Editing a minibinder against an archaeal cupin

The target is a cupin type-2 domain-containing protein from Archaea.

Target sequence: MFRPVLFMEPKSMLEIGEGLKEPFSPFEVCTLDDYHIIVVRFEGSYRRHRHNRDEFFYVLKGTLEIEMELEGGPEKRVLKEGQCAVVRKGVVHRTSSPDGAIIALAEHRAISYEFL

Starting binder sequence: MIKVGDEFKSPLGTLRVLKVEEYFDEDGEPRTRVVAINANGMLFTVILDEKLEANNIKPIPKN

The predicted pose of the binder on its target:
């Protein structure tokens, strides 16, 4: 008879991300209440999209470019290893990493994807 | 018309449909909310317009 798991065994999100076979195919590392932590391998440019909830990005390896369509016009941010950012719900954005990146994300499990 | 059991290609990879909900958004436009699963077992909620055109998202017919 199995006991309930009270503690997640330590995992390397970087090693998980480096092992992903396809770019832009998210892998759920764990859940935290109604949120999940995921890892994605980025390569090249991703499609413009928006979500119904906020999205947190953290760069585990490489460089991530986030281009956002804001009221005052398009804005771009470059995140380097160890940096993080939040894209707020409803903001149309696209992410890219010409040289490749491994990214951790945190978001509500009910987040939706609307590609544009 | 997309339905449970269909597969479609998307920017999230090939997804298999688990739930479909049709509704009208706050502007009165028809939308389809699809819950689908990818090859890694992760669930996604994808919002499609009435034409089911979400930029290169196309159903893969079962028949």
């Amino acid at each position: 008879m199995f006991r309930p798991v009270l503690f997640m065994e330590p995992k390397s999100m970087l090693e998980i991300g480096e092992g992903l076979k396809e770019p832009f195919s998210p892998f759920e590392v764990c859940t935290l209440d109604d949120y999940h932590i995921i890892v994605v391998r980025f390569e090249g440019s991703y499609r413009r999209h928006r979500h119904n909830r906020d999205e947190f990005f953290y760069v585990l390896k490489g460089t991530l470019e986030i281009e956002m369509e804001l009221e005052g016009g398009p804005e771009k941010r470059v995140l380097k290893e160890g940096q993080c950012a939040v894209v707020r719900k409803g903001v149309v954005h696209r992410t890219s990493s010409p040289d490749g990146a491994i990214i951790a994300l945190a978001e509500h499990r009910a987040i939706s994807y609307e590609f544009l | 018309m997309i339905k449970v059991g269909d597969e479609f290609k998307s920017p999230l990879g090939t997804l298999r449909v688990l739930k479909v909900e049709e509704y009208f958004d706050e502007d009165g436009e028809p939308r389809t909310r699809v819950v689908a699963i990818n090859a890694n077992g992760m669930l996604f909620t994808v919002i499609l317009d009435e034409k089911l055109e979400a930029n290169n998202i196309k159903p893969i017919p079962k028949n």

Every structure and effect described here is computed by a prediction model, and none is measured.

The first step edits the binder with N38->E, N40->I and I57->T. N38 and loop residue N40 hydrogen-bond to the target's P26 backbone, N40 also touches target S25 and F27, and I57 rests on target F115. Per the model, these edits probably impair recognition of the target. No reliable pose emerges, so lost hydrogen bonds and weaker packing are only suspects.

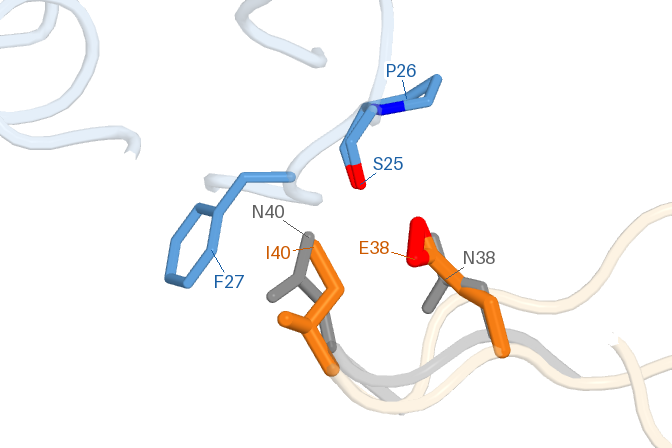
N40->I and N38->E laid onto the earlier pose by target S25, P26 and F27, with old side chains gray, new ones orange and target residues blue. Dashes in these pictures mark polar contacts in a single prediction; a bond that most other predictions lack is treated as absent in the text.

Step 2 makes P59->Y in the binder's fifth strand, where proline has no steady target contact. The binder bearing it is predicted to far outperform the running best, and replaces it. Y59 packs against target H36, I111 and Y113 and hydrogen-bonds to Y113. The pose shifts, bringing binder T14 to target E22 and pairing binder N55's backbone with target F115. Tyrosine probably fills an unused surface, and removing proline may also ease strand pairing.

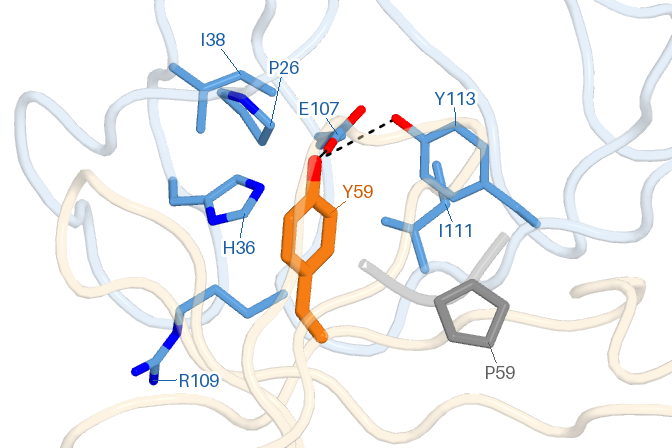
P59->Y by target H36, I111 and Y113, with the old binder laid onto the new pose.

Step 3 combines A39->K, N55->H and Y59->P. A39 has no steady contact, N55 bonds to target R47 and F115, and Y59 holds the contacts just described. For this variant, we'd expect binding to be much weaker than the running best's. The model cannot place it confidently. Undoing step 2 is the likeliest cause, though the other edits may contribute.

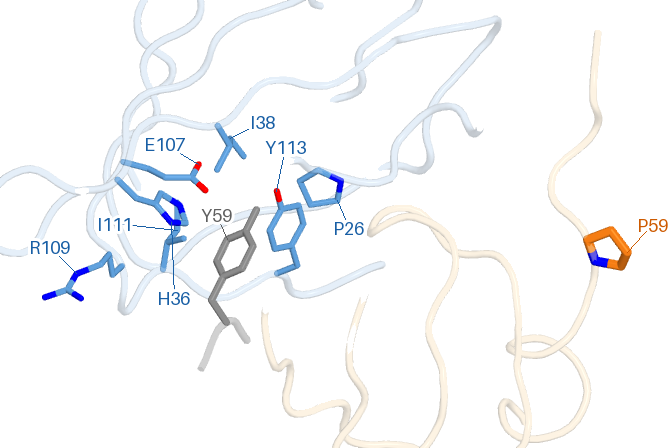
Y59->P laid onto the earlier pose by target H36, I111 and Y113.

Step 4 makes N56->F, at a fifth-strand position that only grazes target Y113 and E114. Following this edit, the modelled complex is far less stable. F56 merely brushes target F115, and the pose shifts, breaking the T14 bonds to target E22 and the N55 pairing with target F115. The ring seems to gain too little to offset those losses.

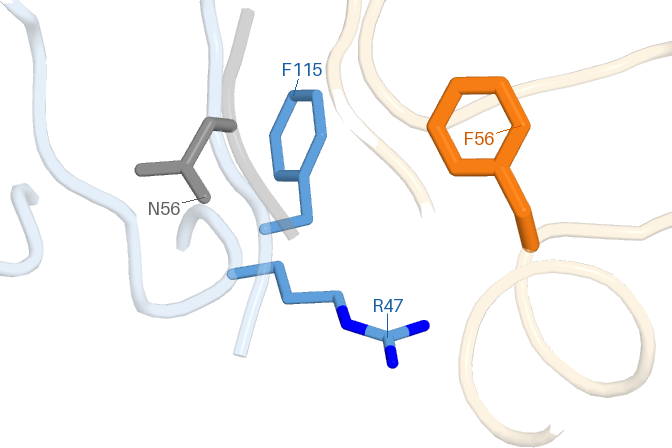
N56->F by target R47 and F115, with the old binder laid onto the new pose.

Step 5 tries N38->A, M42->A and I57->L. N38 bonds to target S25 and P26, fourth-strand M42 lies across target P26, F27 and E28, and I57 pairs with target Y113 and packs on target F115. With these edits in place, the binder appears in the model to fall far below the running best. Its pose is uncertain, but the alanines plausibly strip away both hydrogen bonding and packing.

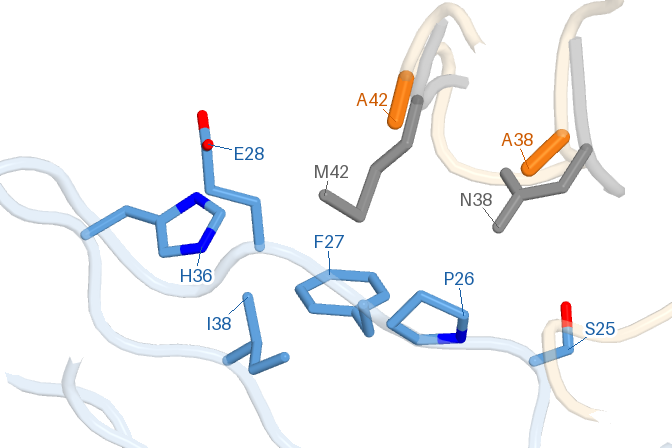
M42->A and N38->A laid onto the earlier pose by target S25, P26, F27 and E28.

Step 6 brings K9->Y, T14->R, P61->E and K62->W. K9 grazes target E22 while T14 hydrogen-bonds to it, P61 rests on target R109, and K62 grazes target E28. Per the model, the set probably impairs recognition severely, leaving no trustworthy pose. The new charges look complementary to target E22 and R109, but may not replace the close fit of smaller residues.

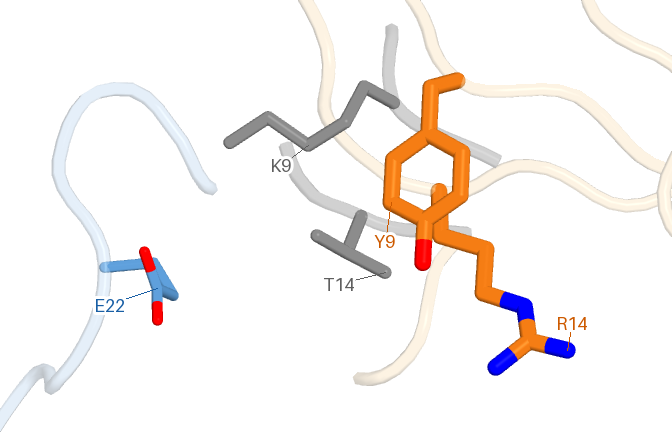
T14->R and K9->Y by target E22.

Step 7 makes K9->E, P11->D, L12->V and N55->S. K9 grazes target E22, loop residues P11 and L12 lie against target Y46, F115 and Y113, and N55 bonds to target R47 and F115. The binder bearing these edits is predicted to badly underperform the running best. In a shifted pose, D11 and V12 keep the old contacts, E9 has none, and S55 only brushes target F115. Losing the bonds at 55 may matter most.

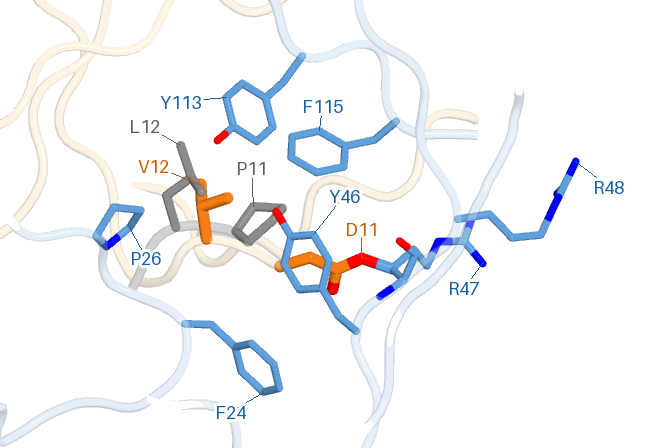
P11->D and L12->V by target Y46, Y113 and F115.

Step 8 tests P11->A, L12->F, M42->I and N55->H. P11 and L12 meet the target's aromatic Y46, F115 and Y113, M42 covers target P26 to E28, and N55 holds target R47 and F115. For this variant, we'd expect far weaker binding than the running best's. With no dependable pose, the cause cannot be singled out.

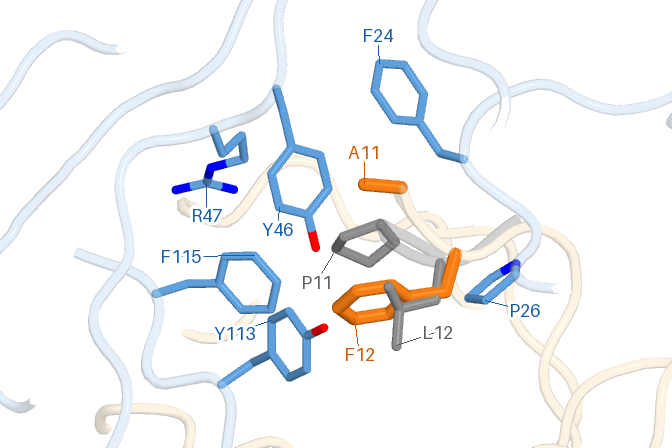
L12->F and P11->A by target Y46, Y113 and F115.

Step 9 makes L12->W, Y59->I and P61->Y. L12 touches target Y113, Y59 touches target H36, I111 and Y113, and P61 touches target R109. Following these edits, the predicted complex is less stable. W12 reaches target S25 and F115 as well as Y113, but I59 and Y61 have no steady contacts, and binder N55 and I57 lose their backbone pairing. The fifth strand apparently loosens, outweighing any gain in the loop.

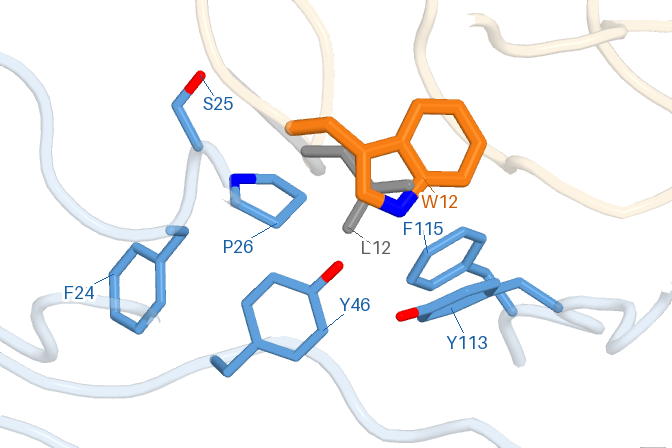
L12->W by target S25, Y113 and F115.

Step 10 introduces K9->N, L12->Q and M42->K. K9 skims target E22, L12 rests on target Y113, and M42 spans target P26 to E28. With these in place, the binder appears to lag far behind the running best in the prediction. No clear pose forms. Polar side chains probably suit the target's rings poorly, even with target E28 near the lysine.

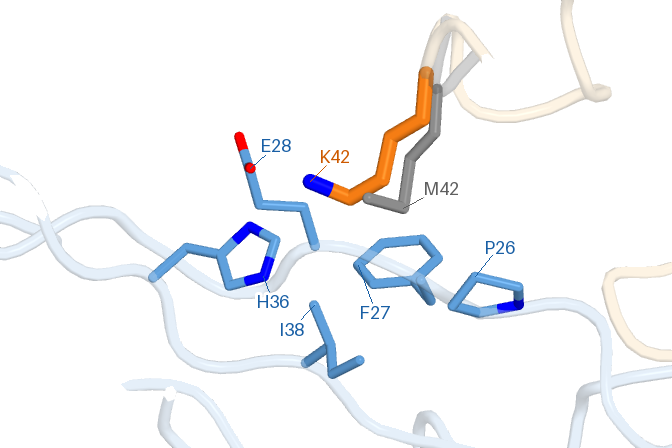
M42->K laid onto the earlier pose by target P26, F27 and E28.

Step 11 makes N56->R, replacing the asparagine that skims target Y113 and E114. Per the model, this probably impairs recognition greatly. R56 packs and hydrogen-bonds with target R47 and L116, but puts its positive charge beside R47's. The pose shifts, and binder N55 and I57 lose their backbone pairing. As in step 4, disturbed pairing is a likely cost, here perhaps compounded by repulsion.

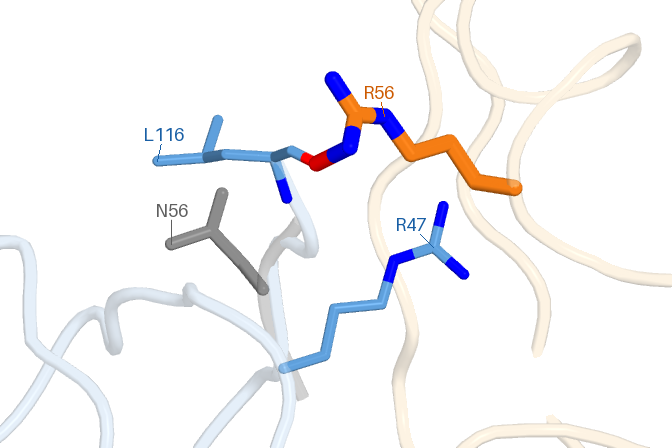
N56->R by target R47 and L116, with the old binder laid onto the new pose.

Step 12 combines M42->N, A54->L, N56->D and I57->T. M42 covers target P26 to E28, A54 and N56 lightly touch target R47 and Y113 to F115, and I57 holds target Y113 and F115. The binder bearing these edits is predicted to perform far worse than the running best. The pose is unresolved, though smaller, polar residues at 42 and 57 plausibly sacrifice hydrophobic packing.

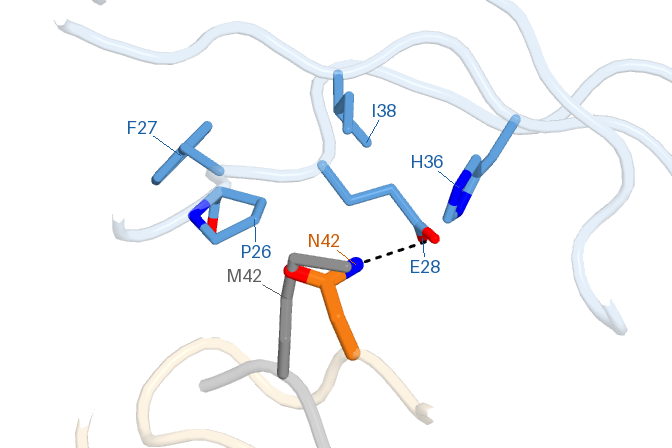
M42->N by target P26, F27 and E28.

Step 13 tries P11->M, L12->V and N38->H. P11 sits on target Y46 and F115, L12 on target Y113, and N38 bonds to target S25 and P26. For this variant, we'd expect binding to be much weaker than the running best's. No convincing pose emerges. Losing the proline's rigidity or the asparagine's hydrogen bonds could each be responsible.

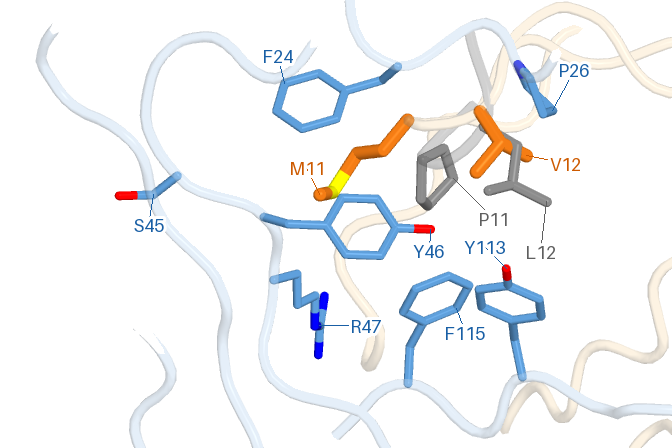
P11->M and L12->V by target Y46, Y113 and F115.

Step 14 makes A39->N, N40->H and N55->V. A39 lacks steady contacts, N40 bonds to the target's S25 and P26 backbone and touches its F27, and N55 bonds to target R47 and F115. Following these edits, the modelled complex is more stable, and this becomes the running best. N39 stays clear, H40 packs on target S25 and F27, and V55 keeps the F115 pairing. Binder A54 now bonds to target R47, and binder N56 to target Y113. Valine's preference for strands may help, but no edit is isolated.

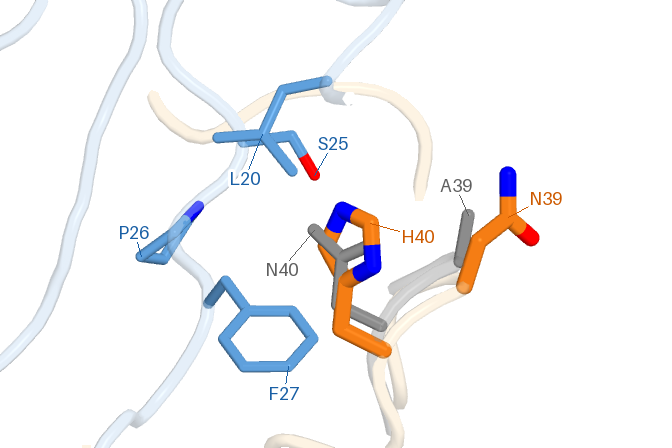
N40->H and A39->N by target S25, P26 and F27.

Step 15 brings P11->V, N56->D, I57->Y and Y59->W. P11 touches target Y46 and F115, N56 and I57 bond to the target's Y113 backbone, and Y59 now pairs with target I111 while packing on it, P26 and H36. With these in place, the binder appears, by prediction, to trail the running best badly. V11 and Y57 retain their contacts, but D56 loses its bond, and W59 packs on target H36 and R109 without the I111 pairing. Binder V55 also unpairs, suggesting a poorly seated strand.

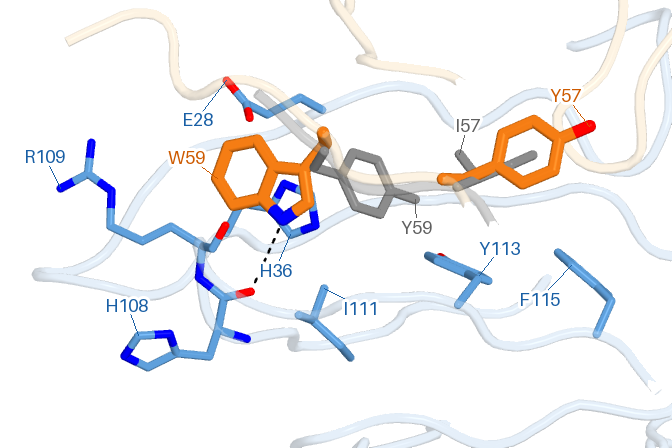
Y59->W and I57->Y by target H36, R109, Y113 and F115.

Step 16 makes E7->T, G41->D, N56->F and K58->L. E7 and G41 have no steady contacts, N56 bonds to target Y113, and K58 lies on target A110 and S112. Per the model, these edits probably enhance recognition, and they are carried forward. T7 and D41 stay clear, F56 packs on target S112, and L58 on target A110 and S112. Unlike in step 4, F56 arrives without breaking the strand pairing, so its effect probably depends on neighbors such as V55 and L58.

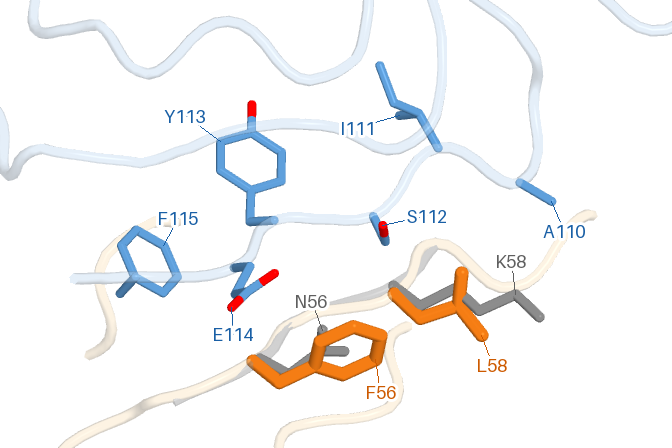
N56->F and K58->L by target A110, S112 and Y113.

Step 17 tests T14->K, A54->Y and Y59->S. T14 bonds to target E22, A54's backbone to target R47, and Y59 packs on target P26, H36, I111 and Y113. The binder bearing these edits is predicted to fall well short of the running best. The pose shifts, and K14 and Y54 only graze their partners. S59 bonds to the target's R109 and I111 backbone but loses the ring's packing, which hydrogen bonds apparently cannot replace.

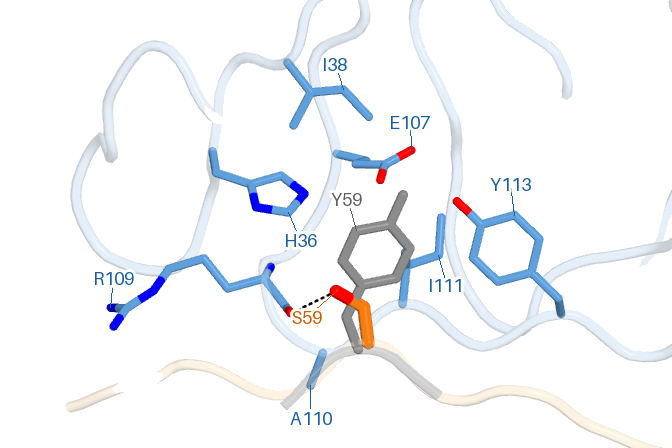
Y59->S by target H36, R109, I111 and Y113.

The overall best comes from step 16 and carries E7->T, A39->N, N40->H, G41->D, N55->V, N56->F, K58->L and P59->Y. Its modelled interface is confident, and it is predicted to bind far better than the start.

Final binder sequence: MIKVGDTFKSPLGTLRVLKVEEYFDEDGEPRTRVVAINNHDMLFTVILDEKLEAVFILYIPKN

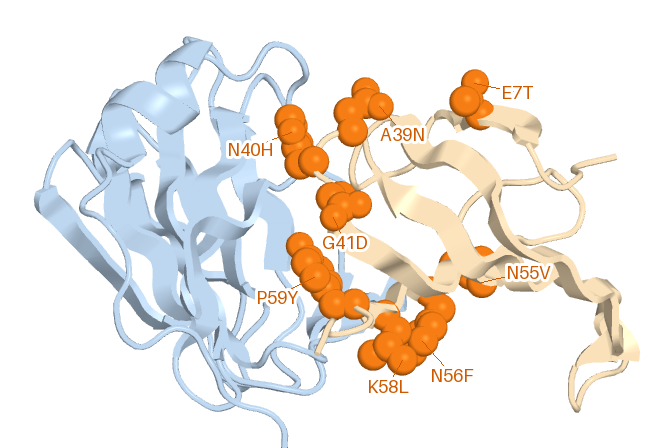
The whole final complex, with the target pale blue, the binder pale orange and side chains that differ from the start as orange spheres.

The predictions favor a binder strand whose positions 55, 57 and 59 pair with the backbone of target F115, Y113 and I111. Tyrosine at 59, packed against target P26, H36, I111 and Y113, is the one gain shown by a single edit. Hydrophobic residues at 55 to 58 work as a set, although phenylalanine at 56 fares poorly when added alone.

Around that strand, the favored binder keeps P11 and L12 on the target's aromatic rings, threonine at 14 bonded to target E22, asparagine at 38 bonded to target P26, and H40, M42 and F44 over target S25 to E28. The evidence for these comes from grouped edits or contacts alone, so it is less certain. The predictions disfavor replacing Y59, putting small or polar residues at 42, placing arginine at 56 beside target R47, and trading backbone pairing for new side-chain contacts.